Engineer: The target is an RNase III domain-containing protein from Penicillium: MSTYLSAESIRAIESILNYEFHDKSLLDKAFEAPGATEARGGHQRQALIGDAALKLVLTELGYEGNASTGEITISRDSRVSNENLKRLGESLGLNAYFRLNPSSQGVVPRSMMATTMEAIIGAVYLDSGKDMATTRALVNRLGI

The starting nanobody, numbered sequentially along its chain, is: EVQLVESGGGLVQAGGSLRLSCVASGIILNEGLNAWYRQPPGNERDWVATILPDITLYADSVKGRFTVSRDNAKNTLYLQMNSLEPEDTATYYCWDGANVIWGQGTLVTVSS

Folding the sequences together gives this model.
């Protein structure tokens, strides 16, 4: 199966994530901005799944730690913010792998990294067979 | 009370070396993600290097010249900077991802 990311790039990203994909196309899609190819939506659908999974992981951690609902909400919202996810993704060097919409003329959308981080989480969730333990391990690995 | 404090900056000639330290208090630098960023004068803060338990990552502009390391016993993050160039002039900040916290910064000036 062909991917836009090279085999070398895929191996590098898998080392960063500490996760080896069974379906490399899920990882490849995570780095695709909407409109970057003729394919519909780029990383958006995986990001939607990843957003839900990420929020569940963080909510579970707060629940297990006996935090109040207010404490869980405040902590979760801070950790999933676009600002936090962007900083984490940058510190992992993930911006090197973006595929951008040609009409953006090289301008990276403000939410590109945050959405990519969520799409990576969604990709691992799907590829692992919807395994929340694996997904939680990834969230921890990413520093979220 | 939670702090990251950078030190080791200063004036150095091109080709020289410096070792930056970042000491954490009120938190423990854990087995997670720590990073160095830098802000050149008049510019935005740029990522430099990251350390995870099993890997280190570097911006292309510093690969082969900079080394990030961590001493858990001393709760300290390090950045060894070799073969310094004038474009490395910046305020260097350490960052802890788990607590989403920045240090105060240490200035590195590289003269030609």
């Amino acid at each position: 199966m062909s991917t836009y990311l090279s085999a070398e790039s895929i191996r590098a990203i898998e080392s960063i994530l500490n996760y080896e994909f069974h379906d490399k196309s899920l990882l490849d899609k995570a780095f695709e901005a909407p409109g970057a190819t003729e394919a519909r939506g780029g990383h958006q659908r995986q990001a939607l799944i990843g957003d839900a999974a990420l929020k569940l992981v963080l909510t579970e951690l707060g629940y297990e730690g006996n935090a109040s609902t207010g404490e869980i909400t405040i902590s979760r919202d801070s950790r999933v913010s676009n600002e936090n996810l962007k900083r984490l993704g940058e510190s992992l060097g993930l911006n090197a792998y973006f595929r951008l919409n040609p009409s953006s003329q090289g301008v990276v959308p403000r939410s590109m990294m945050a959405t990519t981080m969520e799409a990576i989480i969604g990709a691992v969730y799907l590829d692992s067979g919807k395994d929340m333990a694996t997904t939680r391990a990834l969230v921890n690995r990413l520093g979220i | 009370e939670v702090q990251l404090v950078e030190s080791g900056g200063g004036l150095v000639q091109a080709g020289g070396s410096l070792r930056l330290s970042c000491v954490a208090s009120g938190i423990i630098l854990n087995e997670g993600l720590n990073a160095w960023y830098r802000q050149p004068p008049g510019n935005e803060r740029d990522w430099v290097a990251t350390i995870l338990p099993d890997i280190t990552l570097y911006a292309d502009s510093v690969k082969g010249r900079f080394t990030v390391s961590r001493d858990n016993a001393k709760n300290t993050l390090y950045l060894q900077m070799n073969s310094l160039e004038p474009e490395d002039t910046a305020t260097y900040y350490c960052w802890d991802g788990a607590n989403v916290i920045w240090g105060q910064g240490t200035l590195v000036t590289v003269s030609s």

Analyst: All structures and binding effects here are computed predictions, not measurements.

Engineer: What do G97Q and A98R do in the binder's CDR3?

Analyst: This variant is expected to be a stronger binder and becomes the working design. G97 only grazes the target's L88 and G143, whereas glutamine rests against both. Position 98 stays in faint contact with target R79 and G143. Glutamine plausibly fills a gap, though either swap could contribute.

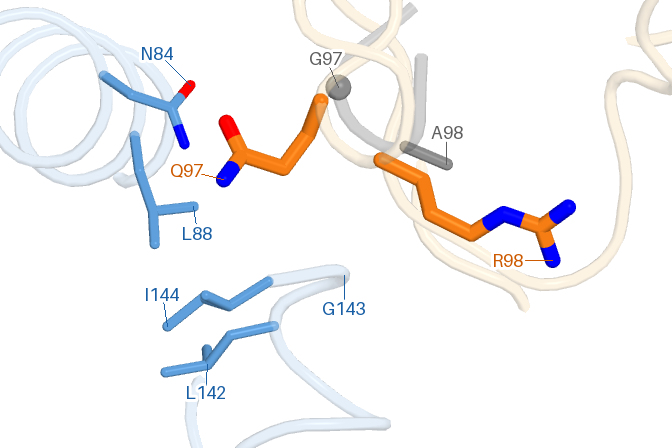
G97Q and A98R near target N84, L88 and G143, with old side chains gray, new ones orange and target residues blue. Throughout, dashed lines are the polar contacts of just the one model drawn; the text goes by what most predictions agree on, which may be fewer bonds.

Engineer: What about T50L in CDR2 with Q97T?

Analyst: A far weaker binder is expected. T50 hydrogen-bonds to the backbone of target S91, which leucine's side chain cannot do, and threonine has less reach than Q97. No reliable binding arrangement emerges, so these explanations are inferences.

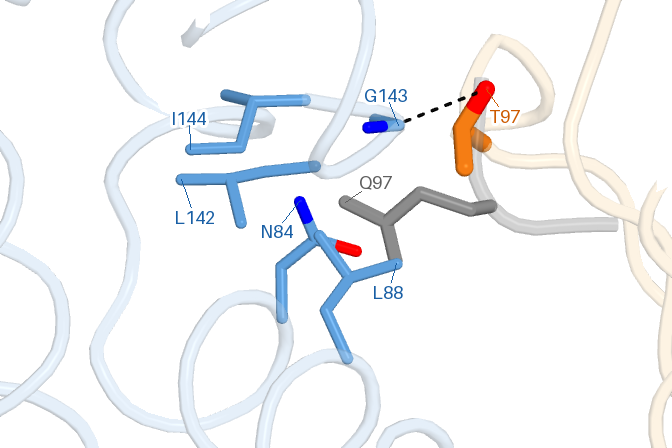
Q97T beside target N84, L88 and G143.

Engineer: And T50I with Q97M?

Analyst: That is also expected to be a far weaker binder, with no dependable placement. Methionine roughly preserves glutamine's length but lacks its amide, while isoleucine again removes the hydroxyl that bonds to target S91.

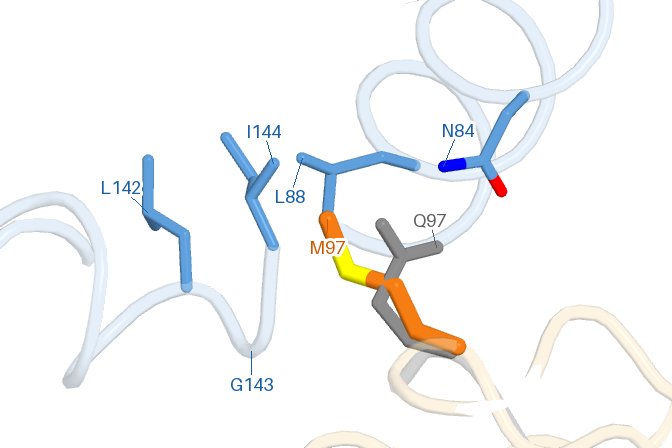
Q97M overlaid on the earlier design's pose, near target N84, L88 and G143.

Engineer: How do P53Y and I55S fare in CDR2?

Analyst: They are expected to make a much weaker binder. P53 brushes target R141 and I55 lies against target I16, but neither replacement holds a steady contact. Binder W47 also loses its bond to target S91, and binder L57 leaves I16, suggesting a disturbance beyond the swapped positions.

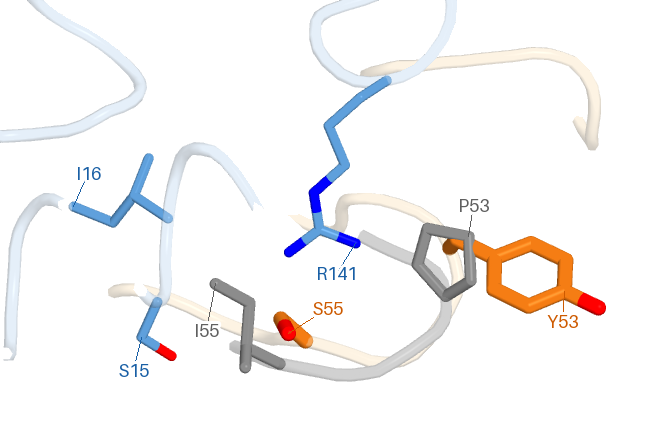
P53Y and I55S with target S15, I16 and R141.

Engineer: What happens with W95N and R98Y in CDR3?

Analyst: The variant is expected to be a weaker binder. W95 covers target R87, L88 and S91. Asparagine instead hydrogen-bonds to R87, as do the binder's backbones at 96 and 97, while Y98 makes only glancing contacts. Binder Y37 and W102 lose their packing against R87, and Q97 against L88. The new bonds apparently cannot repay that loss.

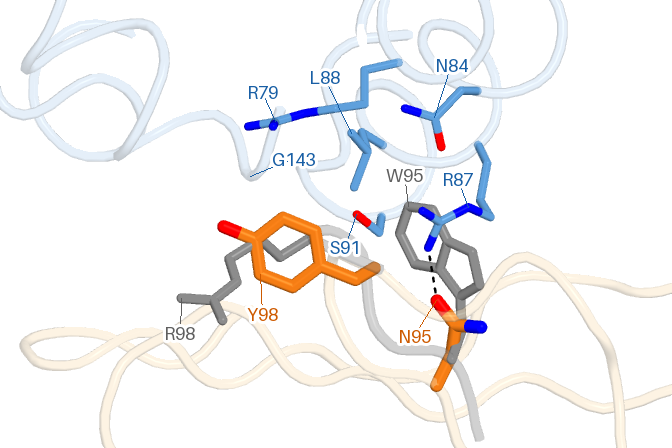
W95N and R98Y among target R79, R87, L88 and S91.

Engineer: What about I55T and L57I in CDR2?

Analyst: This pair is expected to give a stronger binder, and both swaps join the working design. I57 keeps leucine's hydrophobic contacts with target I16 and L92, while T55 leaves I16 and skims target S15 and R141. Elsewhere, binder Q97 gains a hydrogen bond to target N84, and binder L33 eases off L92. These mixed changes do not clearly explain the gain.

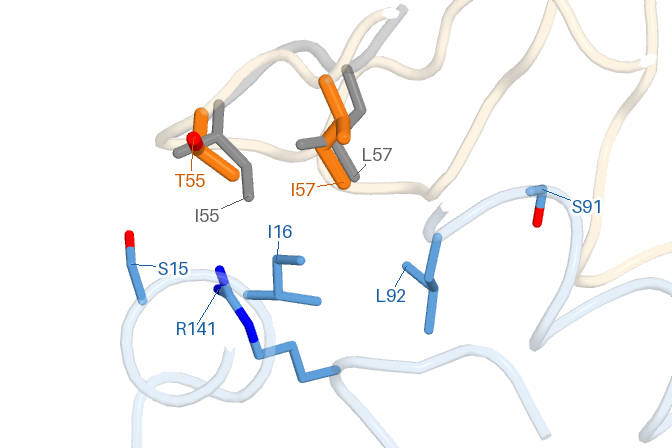
I55T and L57I beside target S15, I16, L92 and R141.

Engineer: In the same loop, how about L52Y with I57V?

Analyst: The expectation is a far weaker binder, and its position on the target is uncertain. L52 sits lightly by target I16, L92 and R141. Tyrosine may fit poorly there, and valine offers I16 and L92 less surface than isoleucine does.

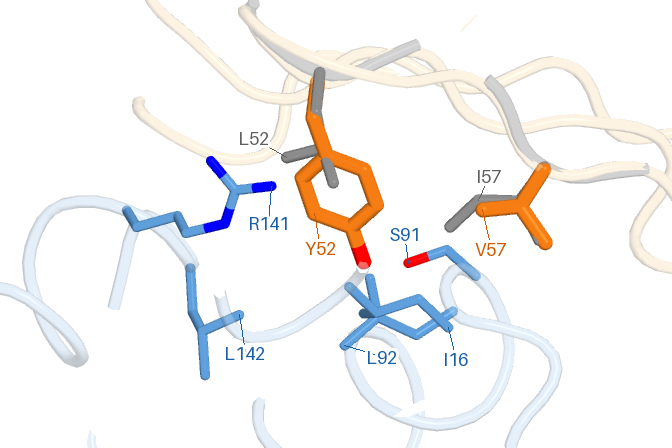
L52Y and I57V overlaid on the earlier design's pose, with target I16, L92 and R141.

Engineer: And L52R with Q97D?

Analyst: Again a far weaker binder is expected, without a trustworthy pose. Arginine would bring positive charge near target R141, while aspartate may be too short and charged to reproduce Q97's contacts with target N84 and L88.

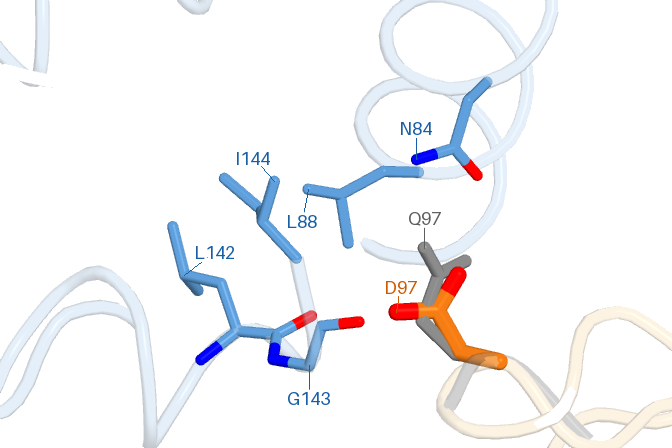
Q97D overlaid on the earlier design's pose, near target N84, L88 and G143.

Engineer: What comes of L33F in CDR1 with D54E in CDR2?

Analyst: This variant is expected to be a much weaker binder. L33 lightly contacts target L88, S91, L92 and L142, and D54 forms a salt bridge with target R141. Both swaps keep the general chemistry but add size, so crowding is possible, though no reliable structure confirms it.

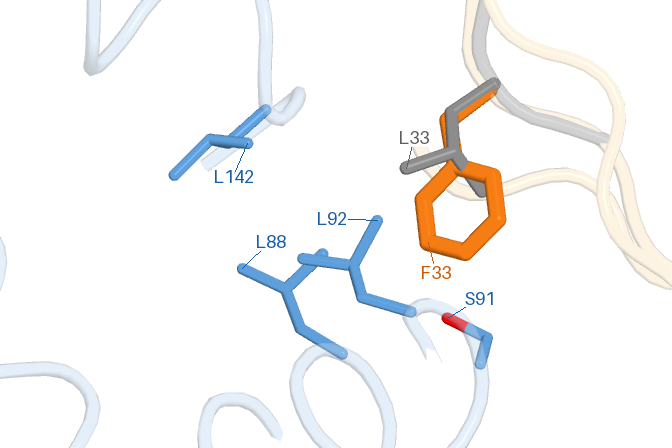
L33F overlaid on the earlier design's pose, among target L88, S91, L92 and L142.

Engineer: How about Q97F and V100Q in CDR3?

Analyst: Together they are expected to yield a far weaker binder. F97 lies against target N84, L88 and G143 but cannot keep glutamine's hydrogen bond to N84. Q100 bonds to N84, which valine only grazes. Binder L33 regains target L92, while binder W47 loses target E90. Packing alone may be insufficient at 97.

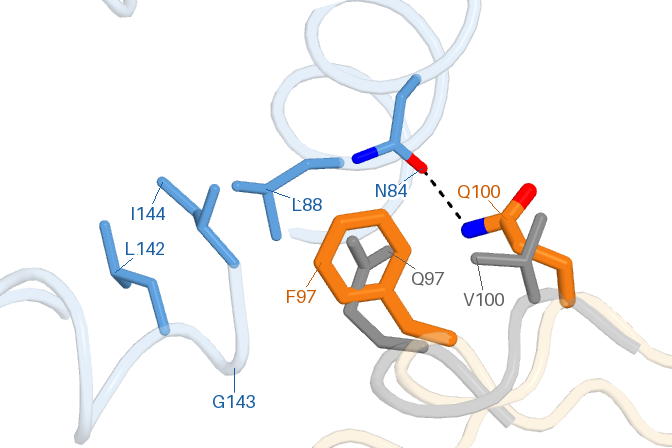
Q97F and V100Q with target N84, L88 and G143.

Engineer: What if V100Q comes with T55V in CDR2?

Analyst: That is expected to be a stronger binder, and it becomes the working design. V55 settles against target S15, which threonine only skims, and Q100 lightly touches target S78, R79 and N84. Binder W47 again loses E90. Since that loss and Q100 occur in both variants, F97 looks the likelier cause of the previous drop.

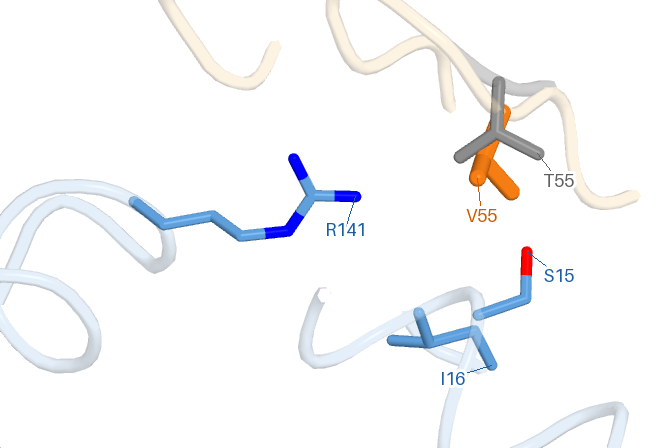
T55V near target S15, I16 and R141.

Engineer: What do T50A and Q97R do?

Analyst: A much weaker binder is expected. Alanine loses the hydrogen bond to target S91. R97 keeps the bonds glutamine now makes to target N84 and the G143 backbone, but binder R98 loses its current bonds to target R79 and N140. Added packing around target S91 and L92 apparently does not compensate.

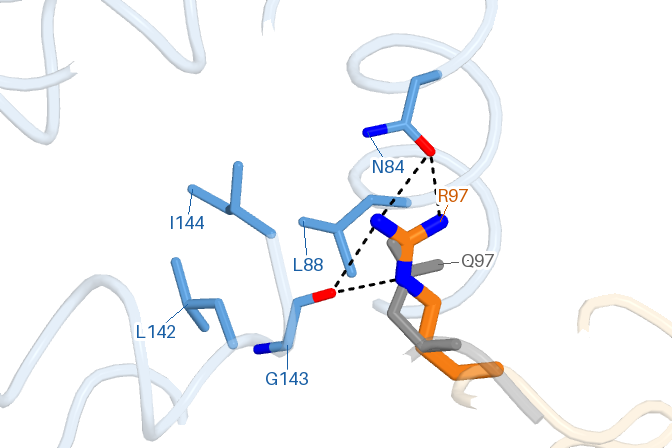
Q97R beside target N84, L88 and G143.

Engineer: And L52S with I57L in CDR2?

Analyst: This is expected to be a far weaker binder, with no convincing placement. In the working design, L52 leans on target R141, and serine may be too small and polar to substitute. Leucine at 57 reaches target I16 and L92 in earlier designs, but its different branching could still matter.

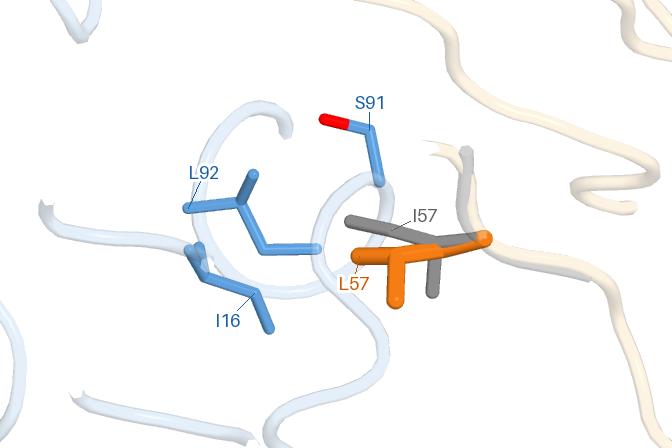
I57L overlaid on the earlier design's pose, with target I16, S91 and L92.

Engineer: How does L52N with Q97L fare?

Analyst: It too is expected to be a far weaker binder, and its pose is unresolved. Asparagine makes position 52 polar beside target R141, while leucine at 97 lacks the amide for bonding to target N84 and G143. Either could be costly.

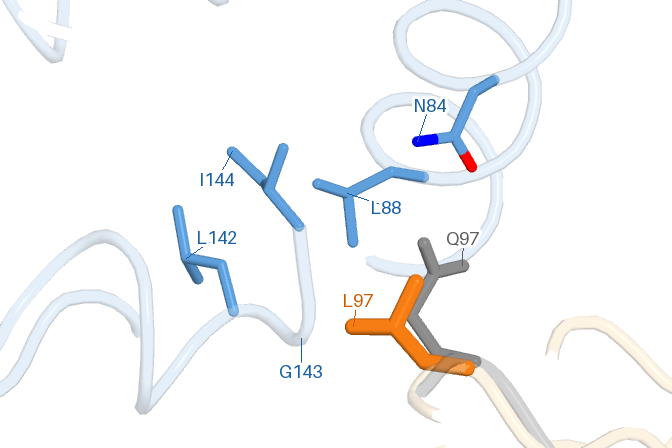
Q97L overlaid on the earlier design's pose, near target N84, L88 and G143.

Engineer: What about I57L with Q97N?

Analyst: The expected result is a far weaker binder. L57 retains the contacts with target I16 and L92. N97 bonds to the backbones of target L142 and G143 but gives up N84 and L88, although binder Q100 picks up a bond to N84. This suggests that glutamine's extra carbon matters, without isolating it.

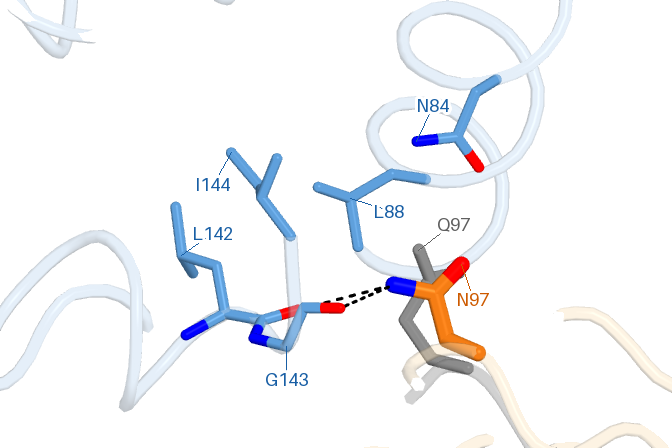
Q97N among target N84, L88, L142 and G143.

Engineer: Which design is best overall?

Analyst: The one carrying I55V, L57I, G97Q, A98R and V100Q. It is expected to be a far stronger binder than the start, and its interface is confidently predicted: EVQLVESGGGLVQAGGSLRLSCVASGIILNEGLNAWYRQPPGNERDWVATILPDVTIYADSVKGRFTVSRDNAKNTLYLQMNSLEPEDTATYYCWDQRNQIWGQGTLVTVSS

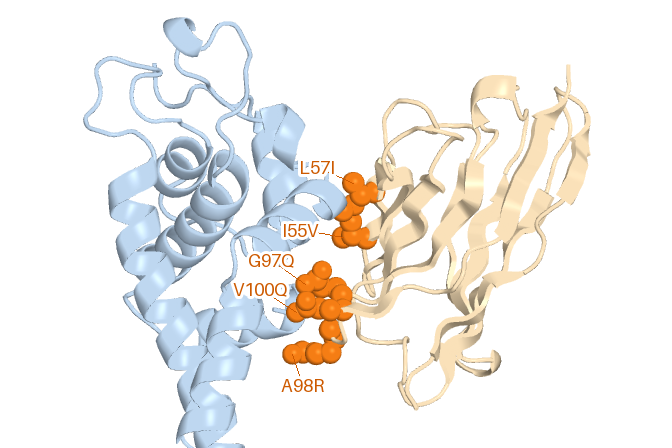
The final complex, with the target pale blue, the binder pale orange and side chains that differ from the start as orange spheres.

Engineer: So what does this target want from a binder?

Analyst: The predictions favor aromatic packing around the target's helical R87, supplied by binder Y37, W95 and W102, and hydrogen bonds from binder W47 and T50 to the backbone of target S91. In CDR2, they favor L52 and acidic D54 against target R141, with compact hydrophobic residues nearby: V55 on target S15, and I57 on target I16 and L92. In CDR3, Q97 combines packing against target L88 with bonds to target N84 and G143, while R98 bonds to target N140 and, through its own backbone, R79.

They disfavor variants that remove the hydroxyl at 50, trade W95 for a small polar residue, replace L52 or Q97, or enlarge positions 33, 53 or 54. Because every variant pairs two swaps, these preferences for single positions remain inferences.